The target was 17384_t:CDS:1 from Funneliformis, possibly a single domain of that protein.

Target sequence: MSIFDLKDDNLIKEFMQGEGRTLRKPYVELSHRIPKFSSKQICHRWNINLTLAVITNGPFTQEEKDFIYQWVNKNTKASDKIKWSHCQTAMEKKFNKFRAINRIQGMLAHSS

Starting minibinder: SVLNEIRDFLQYLRHKVEEGMPITPNYLAVAAEYFRRSERVRRNPDLHRAVEDARRSAAAIAASPSPSSEQKDALSRALDRLERALRAEENN

Predicted structure:
């Protein structure tokens, strides 16, 4: 089962913001370049996971970043998987904003 | 720029209609609001109308469990008009 990592996301972003912007079928072309993902998965990743949250609510604020760190620290024991859907729900209640799970995951992975 | 996000919207809807895949209703609502707030779209009536026509056609498909070929054709025509309006604005 293939999961999009940071390198995959960066390849998708670079392609879609550059060469792919002129293509009629950019997700199909990308699926040939990253064959572990289908065009359906790439379309969903780009439009729903990577760009929807940006156009909805903008970059994460410092308050949102701090909340994610505190939430993960309080609610995730060592060796446990982070329950990202629960984090997303808590974020939505606190800030009255929708943030896609993959955006929340990406924020934590990139922040020190 | 907002034109890049309109291009994304165009490519997304083309993919969905050509592949017979469901359109995400929340994406339509969020994208439409984002475009509506853009000064560049507000200043260009042809682009504004083309975006709204595409949104409306896509919403009809998203609401249908079995969209008709007529609905798919209407969206495809709206997307062709949107591409022309988008290219005109990109060259302006």
């Amino acid at each position: 089962m293939s999961i999009f990592d940071l390198k995959d996301d960066n390849l998708i972003k670079e392609f879609m913001q550059g060469e792919g912007r002129t293509l009629r079928k950019p997700y199909v072309e990308l699926s040939h370049r990253i064959p572990k993902f289908s065009s359906k998965q790439i379309c969903h990743r780009w439009n729903i996971n990577l760009t929807l949250a940006v156009i909805t609510n903008g970059p994460f604020t410092q308050e949102e970043k701090d909340f994610i760190y505190q939430w993960v620290n309080k609610n995730t024991k060592a060796s446990d998987k982070i329950k990202w859907s629960h984090c997303q729900t808590a974020m939505e209640k606190k800030f009255n904003k929708f943030r896609a799970i993959n955006r929340i995951q990406g924020m934590l992975a990139h922040s020190s | 720029s907002v034109l890049n996000e309109i291009r994304d919207f165009l490519q997304y809807l083309r993919h969905k209609v050509e592949e017979g895949m469901p359109i995400t209703p929340n994406y339509l609502a969020v994208a439409a609001e984002y475009f509506r707030r853009s000064e560049r779209v507000r200043r260009n009536p042809d682009l504004h109308r083309a975006v709204e026509d595409a949104r409306r056609s896509a919403a009809a498909i998203a609401a249908s469990p079995s969209p008709s070929s007529e609905q798919k054709d209407a969206l495809s025509r709206a997307l062709d008009r949107l591409e022309r309006a988008l290219r005109a604005e990109e060259n302006n």

All structures were computed, and every statement about binding rests on a prediction of the interface rather than a measurement.

## Round 1: H15F

H15, on the binder's first helix, lay against target Y27, S39 and C43. With H15F, predicted affinity rose sharply, and the variant became the baseline. Phenylalanine kept those neighbors and also reached target K40. A larger, nonpolar ring probably filled this site better and cost less to remove from water.

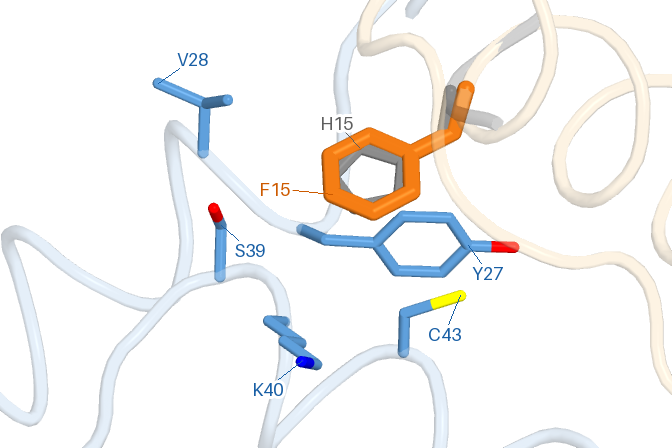
H15F with target Y27, V28, S39, K40 and C43; close-ups show the old side chain in gray, the new one in orange and target residues in blue. The close-ups each come from a single predicted structure, whose polar contacts are dashed; the text counts only contacts that most of the models share.

## Round 2: V30R

V30, on the binder's second helix, touched target L52, I55 and T56. The calculation strongly disfavored V30R. Arginine met target I55 and F98 but left L52 and T56, while binder Y34 lost I55. A long, charged side chain likely fitted poorly against this largely nonpolar patch.

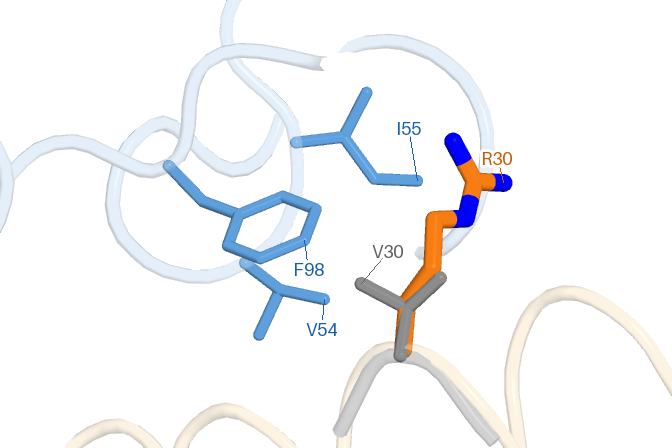
V30R with target V54, I55 and F98, the old binder overlaid on the new pose.

## Round 3: D8H

In the first helix, binder D8 formed a salt bridge with target R21 and both touched and hydrogen-bonded to W46. D8H left predicted affinity about the same and was not kept. Histidine lost the salt bridge but stayed against W46, contacted target M16 and hydrogen-bonded to its backbone. These gains may have offset the loss.

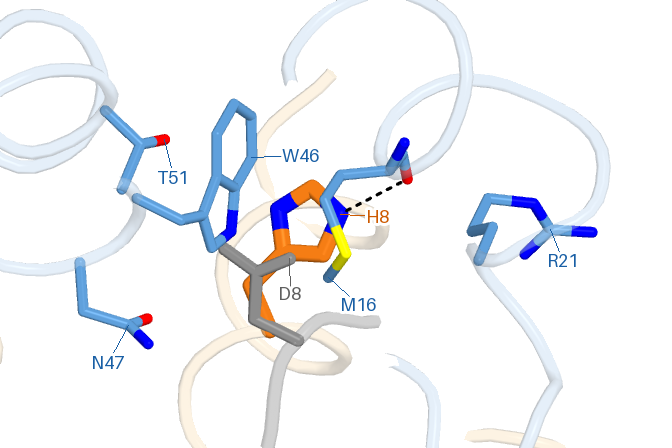
D8H with target M16, R21, W46, N47 and T51.

## Round 4: T24D

Binder T24, in the loop between the first two helices, touched target I48. T24D was predicted to strengthen binding and joined H15F in the baseline. Aspartate also touched only I48, so the contacts did not explain the gain. It may have steadied the start of the second helix or complemented the target's net positive charge.

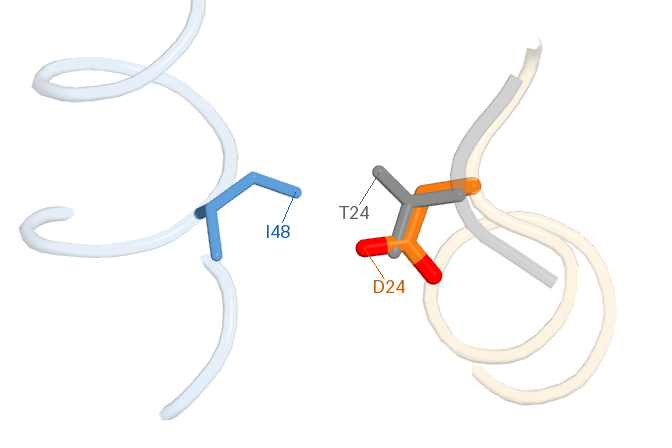
T24D with target I48.

## Round 5: Y12F

Binder Y12, in the first helix, rested against target C43 and N47, and its backbone hydrogen-bonded to target Y27. Predicted affinity fell steeply with Y12F. The ring kept C43 and N47, but the backbone bond disappeared, binder D24 lost target I48, and binder Y27 lost both N47 and I48. The hydroxyl may have helped seat the binder, although it had no identified bond to the target.

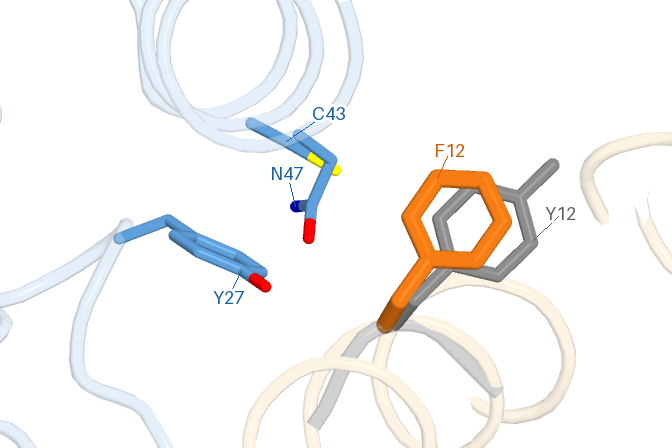
Y12F with target Y27, C43 and N47, the old binder overlaid on the new pose.

## Round 6: Y27K

The binder's own Y27, in the second helix, lay against target N47 and I48. Y27K was predicted to weaken binding greatly. Lysine only grazed target N47 and N57, and binder D8 came away from W46. A flexible, charged chain apparently could not replace the ring's broad surface.

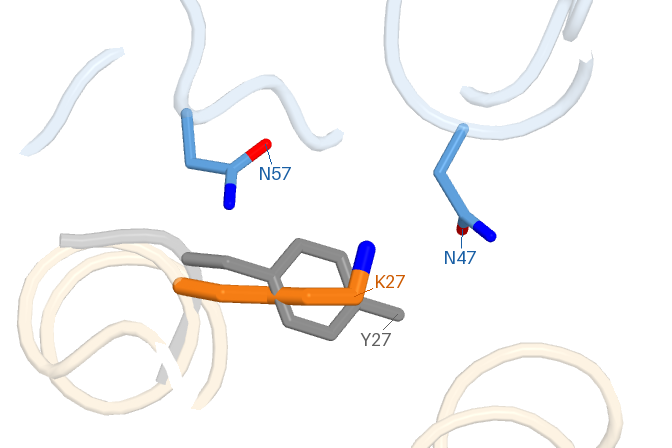
Y27K with target N47 and N57, the old binder overlaid on the new pose.

## Round 7: Y27L

Y27L put a branched hydrocarbon in place of the same ring beside target N47 and I48. The calculation disfavored it heavily. Leucine retained I48 but not N47, binder V30 lost target L52, and binder D8 lost its hydrogen bond to W46. Nonpolar character alone seemed insufficient here.

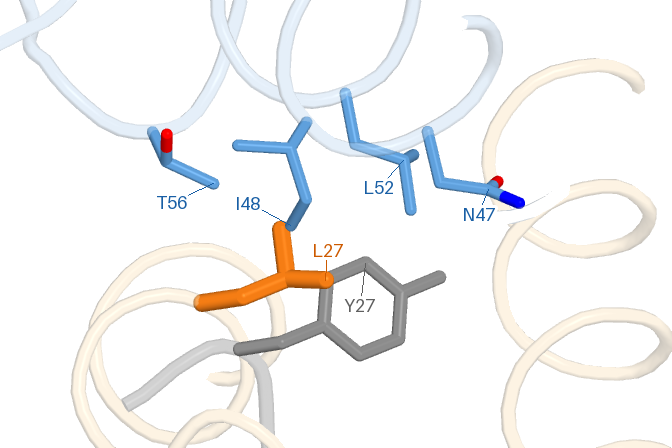
Y27L with target N47, I48, L52 and T56.

## Round 8: F15V

Binder F15 sat among target Y27, S39, K40 and C43. After F15V, predicted affinity dropped far below the baseline. The variant could not be placed reliably, so its contacts were unknown. Valine was probably too short to span the site.

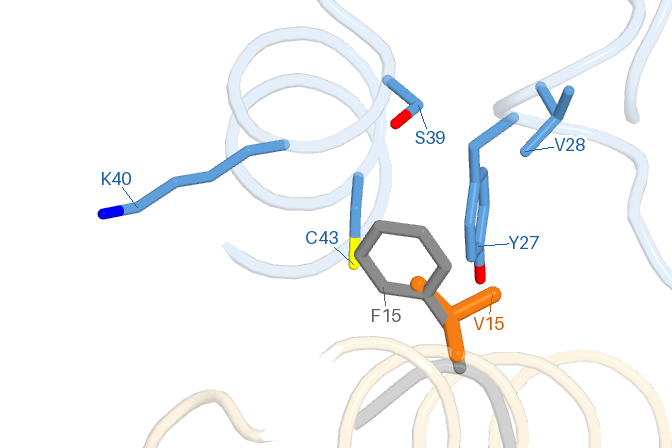
F15V with target Y27, V28, S39, K40 and C43, the variant overlaid on the earlier design's pose.

## Round 9: D24Y

D24Y placed an aromatic ring in the binder loop, where aspartate touched target I48. Predicted affinity fell, and aspartate stayed. Tyrosine kept I48 and added target L52, but binder Y27 lost N47. The added bulk may have disturbed that neighboring ring, or the negative charge may have mattered more than extra contact.

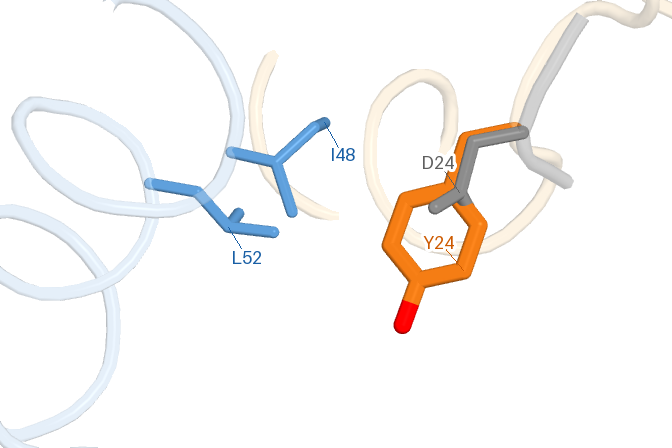
D24Y with target I48 and L52.

## Round 10: V30A

V30A shortened the binder side chain facing target L52, I55 and T56. The calculation was essentially indifferent, and valine was retained. Alanine touched only I55, which binder Y27 now reached as well. This suggested that arginine had suffered in round 2 from its size or charge, more than from losing valine's contacts.

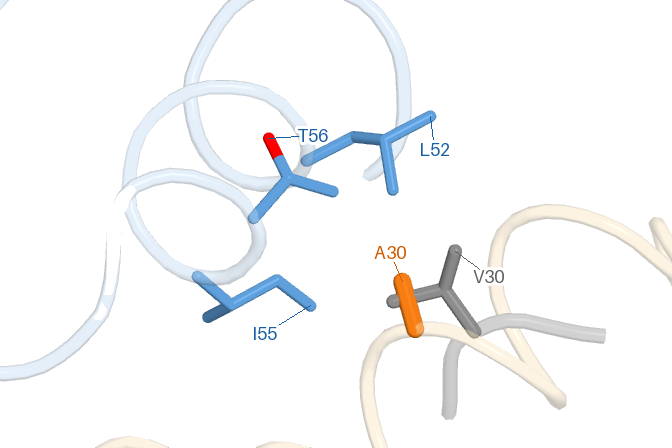
V30A with target L52, I55 and T56.

## Round 11: Y12K

Y12K replaced the binder ring beside target C43 and N47 with a positively charged chain. It was predicted to weaken binding substantially. Lysine hydrogen-bonded to N47 but lost C43, and the binder shifted. Binder D80 formed a salt bridge with target R24, while D8 lost its bridge to R21. Taken with Y12F, this implied a need for both ring and hydroxyl.

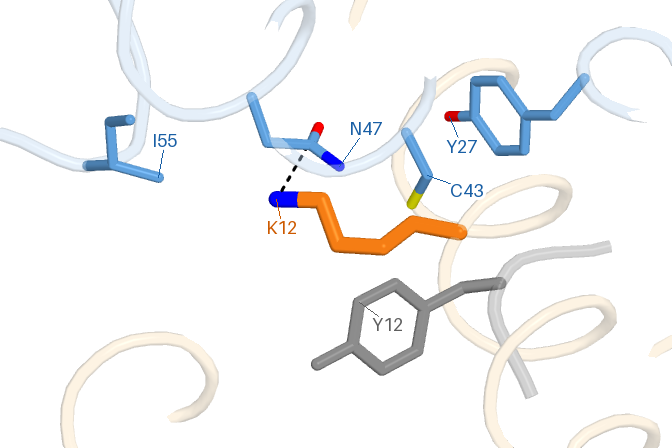
Y12K with target Y27, C43, N47 and I55.

## Round 12: F15L

F15L offered leucine to the site where binder F15 met target Y27, S39, K40 and C43. A large fall in predicted affinity followed, and no dependable binding arrangement emerged. Since valine had fared similarly and the starting histidine had given a defined interface, the site appeared to prefer a flat ring.

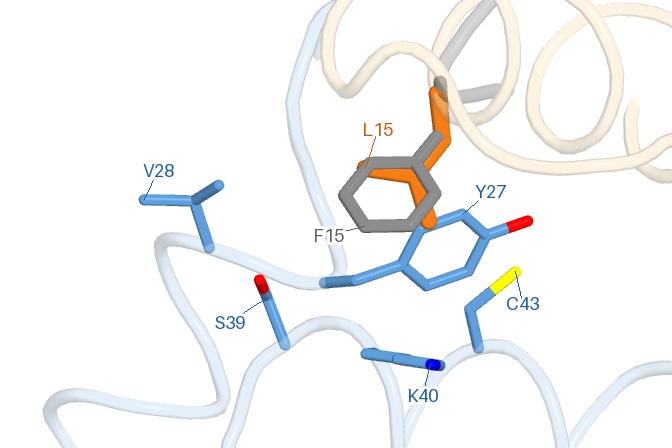
F15L with target Y27, V28, S39, K40 and C43, the variant overlaid on the earlier design's pose.

## Round 13: Y27A

Y27A removed the binder ring that covered target N47 and I48. The edit was strongly disfavored by the calculation, which left the binder's placement uncertain. Alongside lysine and leucine, alanine pointed to this tyrosine as a likely anchor for the second helix.

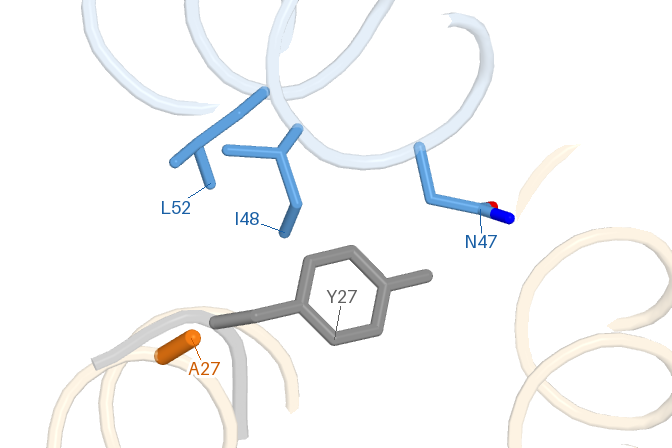
Y27A with target N47, I48 and L52, the variant overlaid on the earlier design's pose.

## Round 14: R7S

Binder R7, in the first helix, lay alongside target R21. Predicted affinity held roughly steady with R7S, which was not adopted. Serine hydrogen-bonded to the backbone of R21, as did binder Q11. The long arginine side chain thus seemed replaceable.

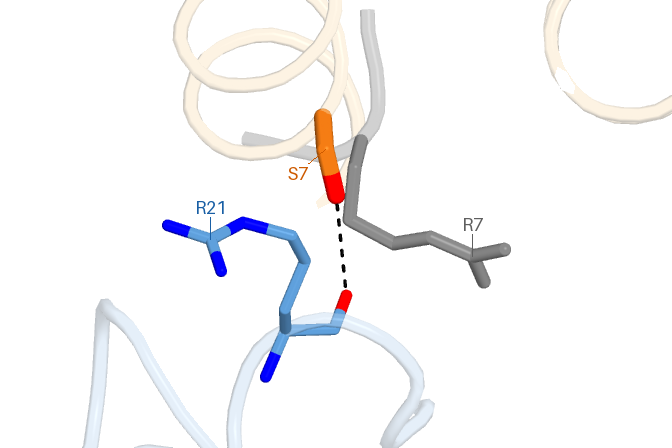
R7S with target R21.

## Round 15: E18Y

Near the end of the first helix, binder E18 formed a salt bridge with target R24. E18Y was predicted to weaken binding severely, and the modelled complex was too uncertain to supply contacts. Ring bulk, or the loss of negative charge beside target R24 and binder R14, may have been responsible.

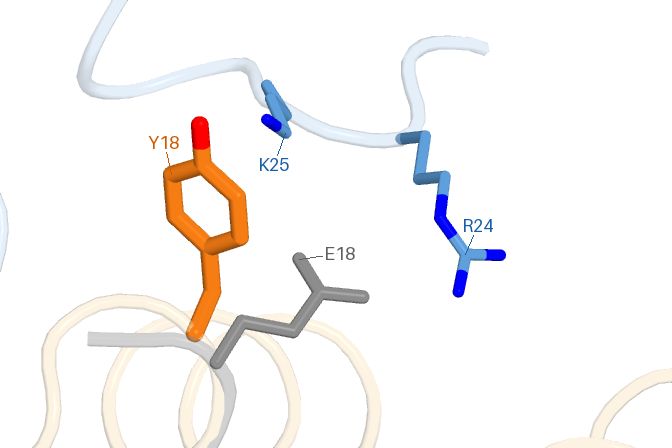
E18Y with target R24 and K25, the variant overlaid on the earlier design's pose.

## Round 16: Y34F

Binder Y34, further along the second helix, touched target I55. Y34F made no appreciable difference to predicted affinity, and the baseline stood. Phenylalanine preserved the contact, suggesting that the hydroxyl was dispensable here, unlike that of binder Y12.

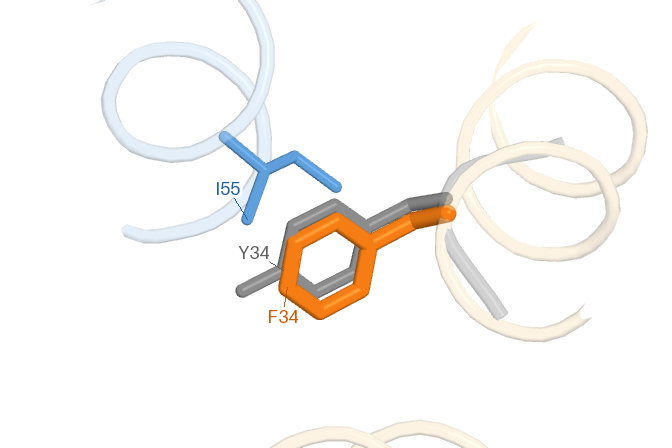
Y34F with target I55.

## Round 17: N4Q

N4Q lengthened the side chain that met target R21 near the start of the binder's first helix. Predicted affinity declined sharply. Glutamine still touched R21, but binder D8 lost its salt bridge to that residue and V30 lost target T56. The extra length may have unsettled the fit, although the lost bridge was an incomplete explanation because D8H had tolerated its absence.

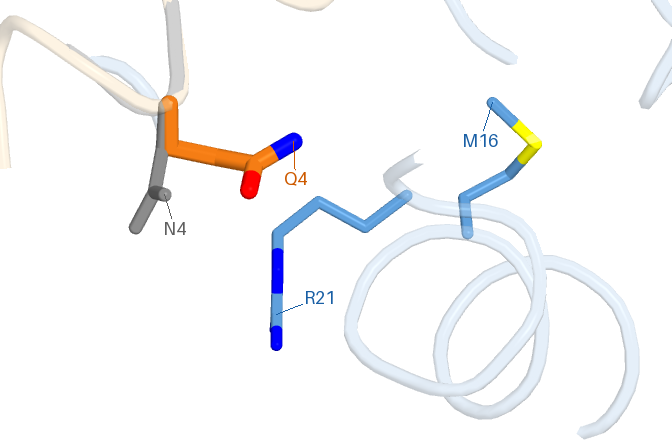
N4Q with target M16 and R21, the old binder overlaid on the new pose.

## Round 18: E18D

E18D shortened the binder's acidic partner for target R24. The calculation rated it about level with the baseline, so glutamate remained. Aspartate lost the salt bridge and only brushed target K25. The bridge itself therefore appeared optional, leaving bulk or lost charge as likelier explanations for E18Y.

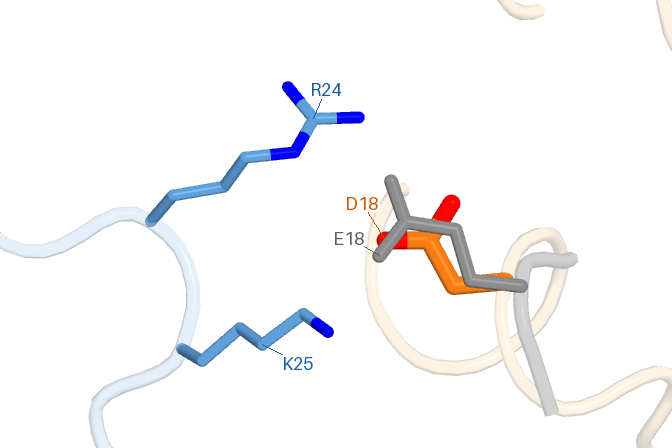
E18D with target R24 and K25.

## Final design and target preferences

The best design carried H15F/T24D. Its interface was modelled with confidence, and its predicted affinity was far above that of the starting binder.

Final sequence: SVLNEIRDFLQYLRFKVEEGMPIDPNYLAVAAEYFRRSERVRRNPDLHRAVEDARRSAAAIAASPSPSSEQKDALSRALDRLERALRAEENN

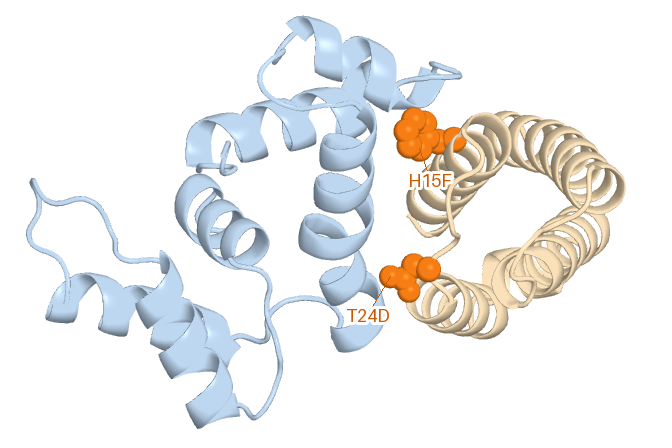
The final complex, with the target in pale blue, the binder in pale orange and the side chains changed by H15F/T24D as orange spheres.

The predictions favored an interface carried by aromatic binder residues: F15 against target Y27, S39, K40 and C43; Y12, with its hydroxyl, beside C43 and N47; and Y27 over N47 and I48. Around these, they favored aspartate at binder position 24, an acidic residue at 18 near target R24 and K25, and asparagine over glutamine at 4. There was more latitude elsewhere in the binder, with arginine or serine accepted at 7, aspartate or histidine at 8, valine or alanine at 30, and tyrosine or phenylalanine at 34.

The changes to avoid, according to the calculation, were nonaromatic replacements at binder positions 12, 15 and 27, loss of the Y12 hydroxyl, tyrosine at 18 or 24, and a long, positively charged side chain at 30, facing the target's L52 and I55.